Fitting a helical minibinder to a Nitrospirota C-methyltransferase domain protein

The site on this C-methyltransferase domain-containing protein from Nitrospirota posed a problem of mixed chemistry. Its largely helical surface set aliphatic side chains and tyrosines among arginines and glutamates, so a binder had to cover greasy patches while accommodating their charged neighbors. All structures and outcomes here were computed, not measured.

Target sequence: MWSLVECEQISQQELGRQIGVSSAMAHNYVQALVDHGYVMTSGETNRSMRYLVTATGRIRLATLMREYASEIARMYSIAKTEVEKRLHQLWKEGIQAVVVFGAAETGELIYSAVKSTPMRIVGWVDNDVAKHQQRFGDLTVCPPDTIESCRPDAVLIASSGQTDDIHRQLRHLSKKGIAVVTL

Starting binder: NNIAEIIKKLHKNRELLIEMIPLAKGMEFEEDSDDDIDDDVREEENKKYLKFLIRLLPFKEEVDEEDDDDE

The binder met the target with two helices. Each design was made from, and compared with, the best one so far, called the incumbent. Swaps always refer to binder residues.

The first design, N46D, L50I and P58I in helix 2, was expected to help and became the incumbent. D46 kept a hydrogen bond to the backbone of target V53 and added a salt bridge with target R58. I50 settled against the target's V39, Y51 and V53, which leucine had only grazed. I58 met target Y29 as proline had, but probably suited a helix better. No swap could be credited alone.

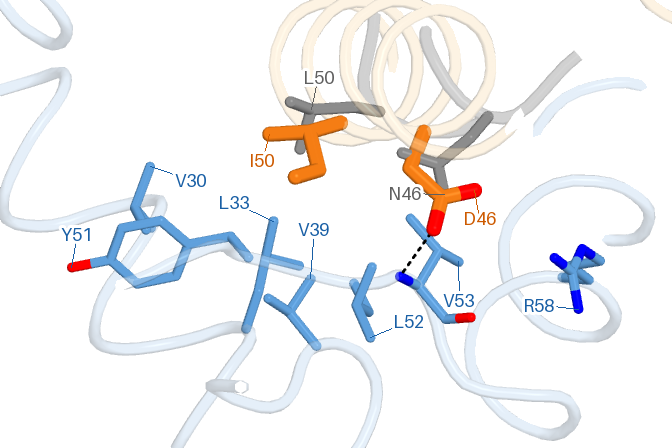
N46D and L50I near target V39, Y51, V53 and R58, with old side chains gray, new ones orange and target residues blue. Here and below, any dashes link polar atoms that lie close in one sampled model; only those that persist from model to model count as bonds in the text.

H11K with E43Q was predicted to be harmless, though no improvement, and was not kept. In helix 1, lysine lay against target E105 as histidine had. Q43 traded a salt bridge with target R50 for a hydrogen bond, suggesting that this charge pair was dispensable.

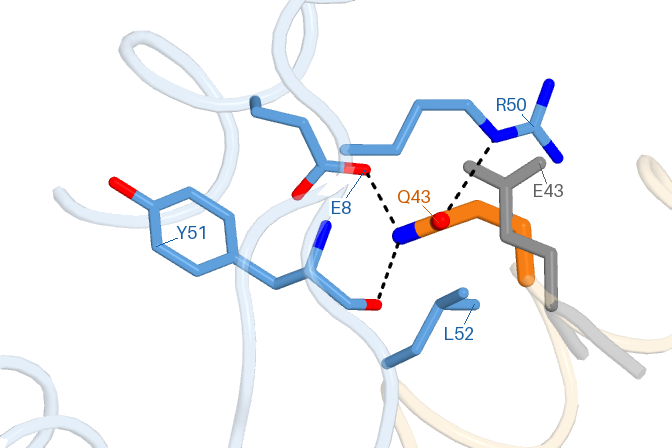
E43Q beside target R50.

For K9R with E61R, the prediction was again little change, and the incumbent stayed. R9 leaned more fully on target M75. Despite the charge reversal, R61 preserved the contact and hydrogen bond with target Y29, whose hydroxyl can both donate and accept.

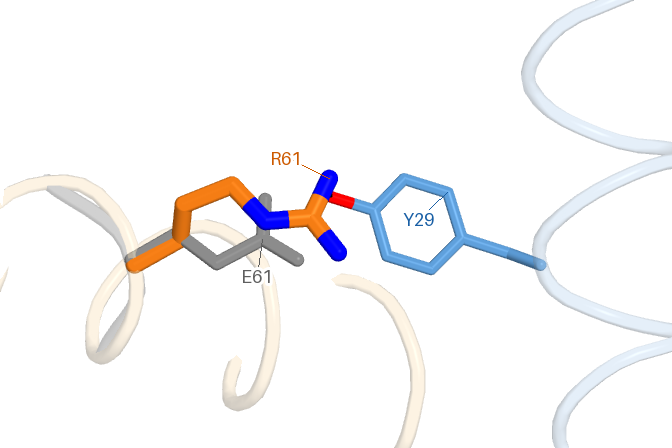
E61R beside target Y29.

M27L, D39Y and D46V together were expected to hurt and were dropped. L27 lost methionine's reach to target L61 and A62, while Y39 found no steady partner. V46 lay against target V5 and C7 instead, and its hydrocarbon side chain could supply neither the hydrogen bond to target V53 nor the salt bridge with R58.

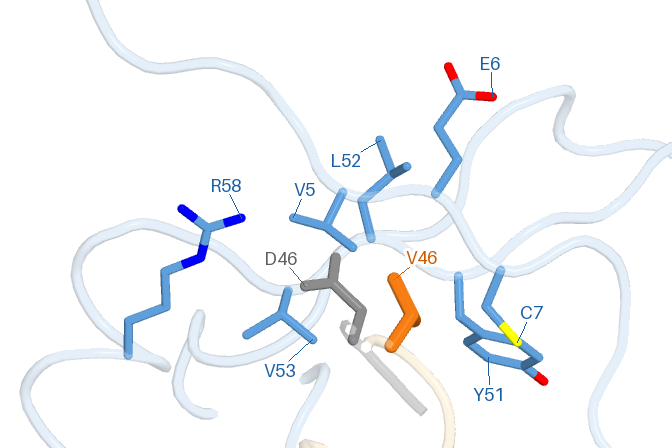
D46V amid target V5, C7, V53 and R58.

The pair H11E and V41E was predicted to be helpful and was carried forward. Position 11 shifted its contact from target E105 to T106, while position 41, in helix 2, made no lasting contact before or after. The contacts did not explain the gain, particularly as E11 remained near the like-charged E105.

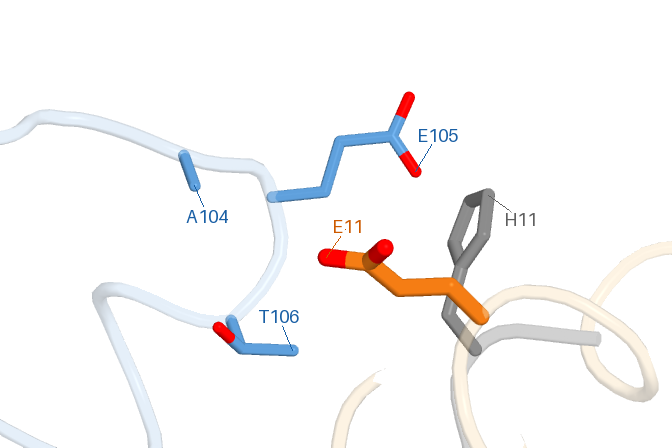
H11E beside target E105 and T106.

L16F, Y49A and L56F were expected to hurt badly and were discarded. A49 scarcely reached the target surface of V53, R58 and L61 that tyrosine had covered. F16 still met target Y68, but F56 lost target M65, and binder M20 lost both. Added aromatic bulk may have crowded one patch while alanine left another bare.

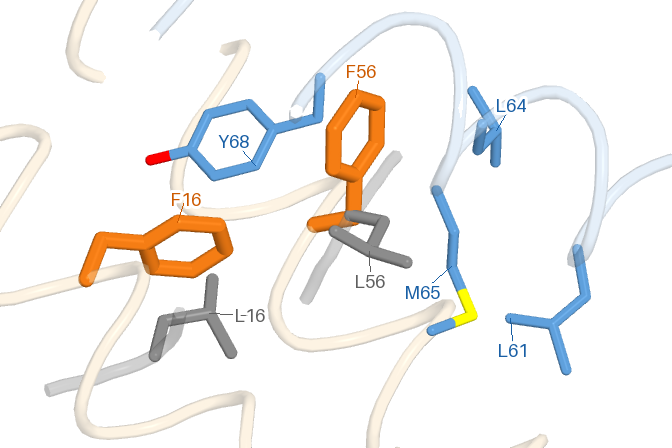
L56F and L16F near target L64, M65 and Y68.

Combining M20L, E43I and F52N was predicted to be very harmful, so the incumbent stood. Previously, M20 had lain against target M65 and Y68, E43 had paired with target R50, and F52 had brushed target L61. The variant could not be placed reliably, leaving any loss of hydrophobic fit a conjecture.

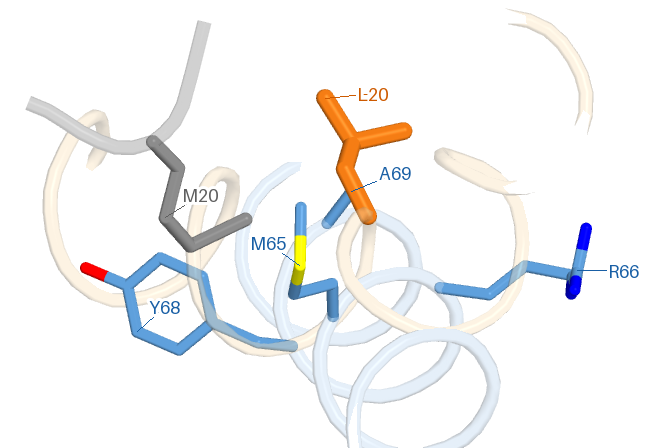
M20L, laid onto the earlier design's pose, near target M65 and Y68.

L17T, E43I and L53M were expected to help, and this design took over as incumbent. In helix 1, T17 replaced a nonpolar contact with target Y68 by a hydrogen bond. In helix 2, flexible M53 retained the target's L33, R60 and L61 and also reached Y38. I43 rested against target R50 without a salt bridge, so E43I alone was unlikely to explain the preceding result.

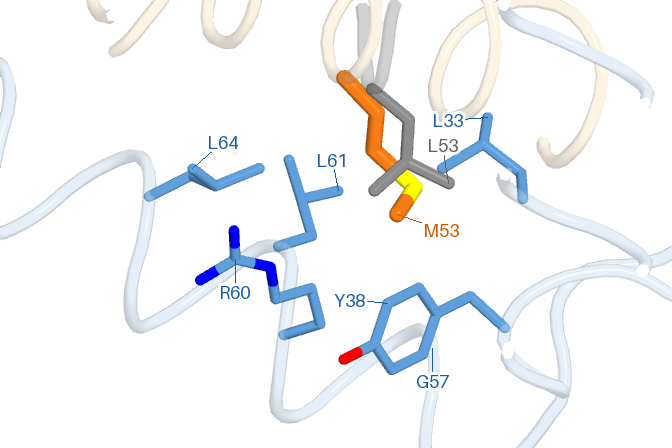
L53M among target L33, Y38, R60 and L61.

The prediction for L10V, L57G and E61R was harmful, and they were set aside. The shorter V10 kept target M75 but lost I72 and Y76. Glycine, a poor helix former, gave up target Y29 and L64, and R61 no longer hydrogen-bonded to Y29. Since E61R had been tolerated earlier, the lost hydrophobic bulk seemed the likelier cause.

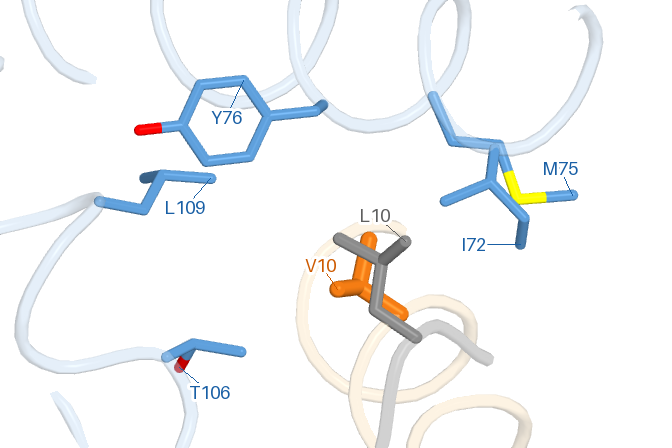
L10V facing target I72, M75 and Y76.

M53F with I58F was expected to hurt greatly and was not adopted. Both rings touched more of the target, F53 adding G57 and L64, and F58 adding A32 and L33. However, binder K51 lost its hydrogen bond to target Q18, and binder F59 left target Y68 and E71. The rigid rings may have displaced helix 2.

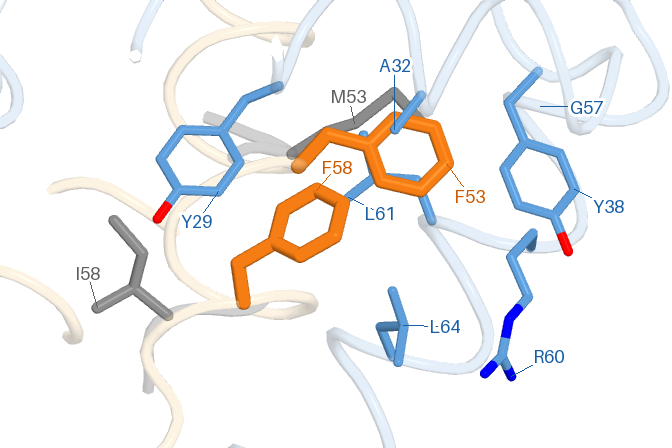
M53F and I58F near target Y29, A32, G57 and L64.

A4M, M53L and R55K were predicted to be harmless but no better, leaving the incumbent in place. In helix 1, M4 spread over target A158, S159, S160 and L183, where alanine had barely reached S160. L53 gave up target Y38, and K55 met target I19 as arginine had. The changes may have been individually minor or may have canceled.

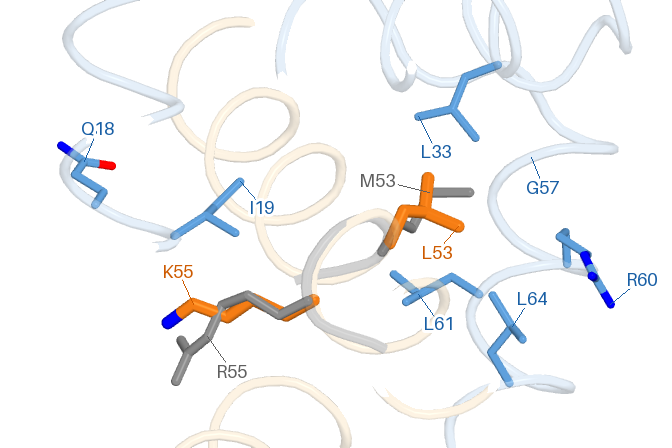
M53L and R55K near target I19, L33 and L61.

A design with I43V, L56P and E61D was predicted to be severely harmful and was rejected. No trustworthy arrangement of the complex emerged. Proline lacks a backbone amide hydrogen and plausibly disrupted helix 2 where L56 had covered target L64, M65 and Y68. Shortening the side chains facing target R50 and Y29 may also have contributed.

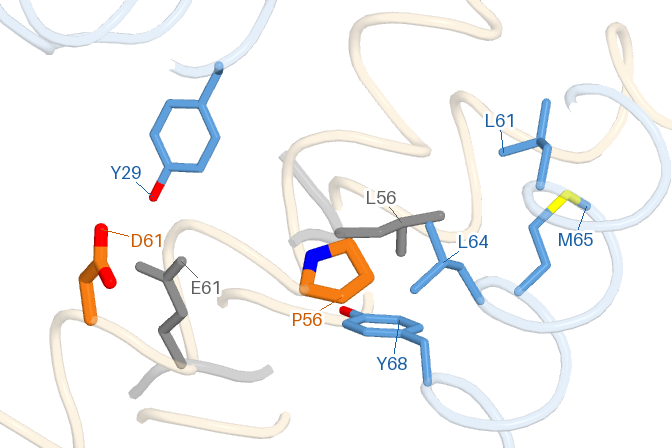
L56P and E61D, laid onto the earlier design's pose, near target Y29, L64, M65 and Y68.

E44A in helix 2 and D67E in a loop were expected to make little difference and were not retained. Neither position touched the target steadily, before or after, although binder E11 picked up a hydrogen bond to target S160.

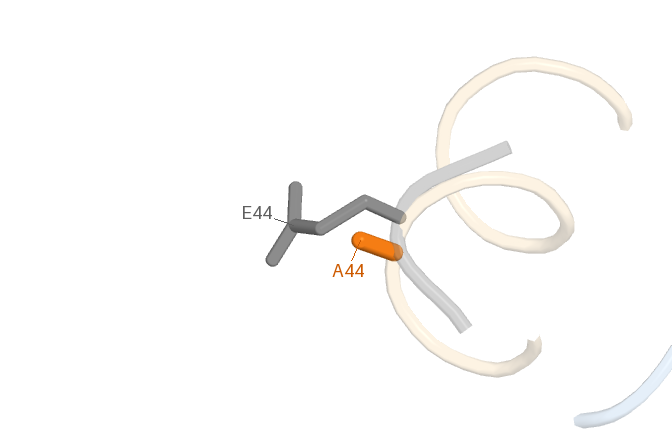
E44A, with no target residue close enough to be drawn.

Together, I6T, I50V and I54M were predicted to be harmful, and the incumbent held. T6, in helix 1, lost target I78, and V50 lost target V53. M54 reached the target's L15, A26 and V30 but left L33. Its wider reach apparently did not make up for giving up the isoleucines.

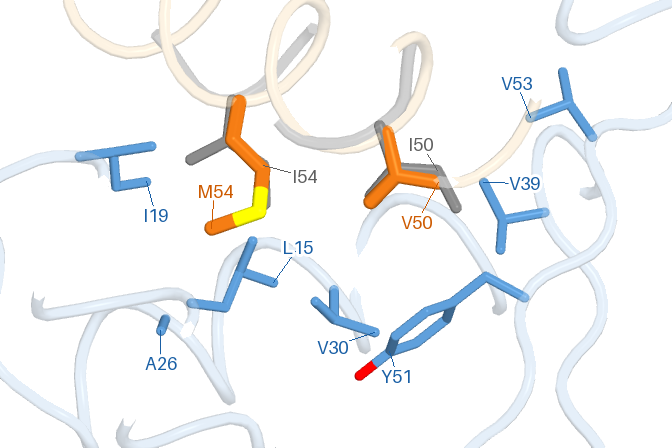
I54M and I50V near target L15, A26, V30 and V53.

E11I, N13Q and R55H were expected to hurt substantially and were not kept. I11 still met target T106, Q13 added contacts with target Y68 and I72, and H55 stayed against target I19. Those contacts offered little explanation, but losses elsewhere suggested a shifted fit: binder L10, K51 and I54 lost their contact or hydrogen bond with target I72, Q18 and L33, respectively.

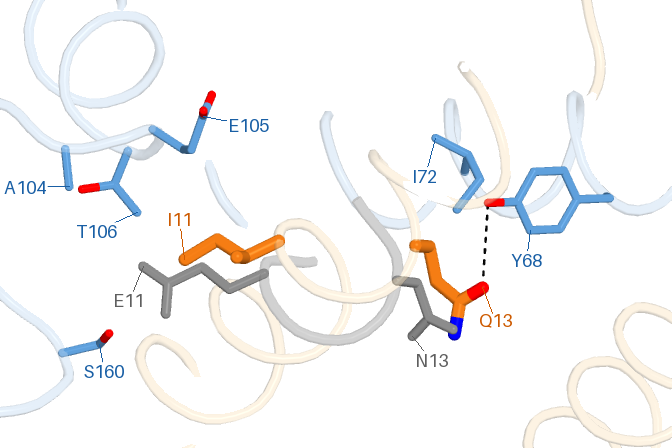
E11I and N13Q near target Y68, I72 and T106.

The best design overall carried H11E, L17T, V41E, E43I, N46D, L50I, L53M and P58I. It was predicted to be far better than the start, with a confidently modelled interface.

Final binder: NNIAEIIKKLEKNRELTIEMIPLAKGMEFEEDSDDDIDDDERIEEDKKYIKFMIRLLIFKEEVDEEDDDDE

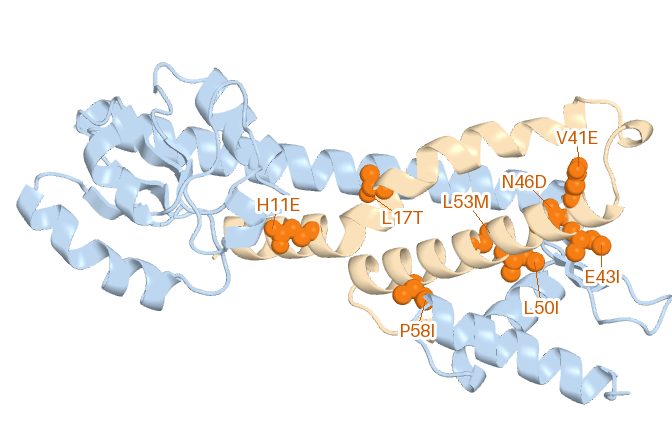
The final complex, with the target pale blue, the binder pale orange and side chains that differ from the start as orange spheres.

Because the swaps came in groups, the lessons about single positions remained inferences. In helix 1, the predictions favored full-sized hydrophobic side chains at I6, L10 and M20, covering the target helix from M65 to A79, with T17 hydrogen-bonding to target Y68. Glutamate was favored at position 11, for unclear reasons.

In helix 2, they favored D46 as a polar partner for the backbone of target V53, with Y49 and I50 covering the surface nearby. Aliphatic side chains suited positions 54, 56, 57 and 58, and methionine or leucine suited 53, together facing the target's I19, Y29, L33, L61 and L64. Position 43 did not appear to need a charge.

The predictions argued against shrinking these hydrophobic anchors, putting proline or glycine in the contacting stretch of helix 2, or crowding in phenylalanines at positions 16 and 56 or 53 and 58. They favored a close fit along both helices over extra contacts at any one position.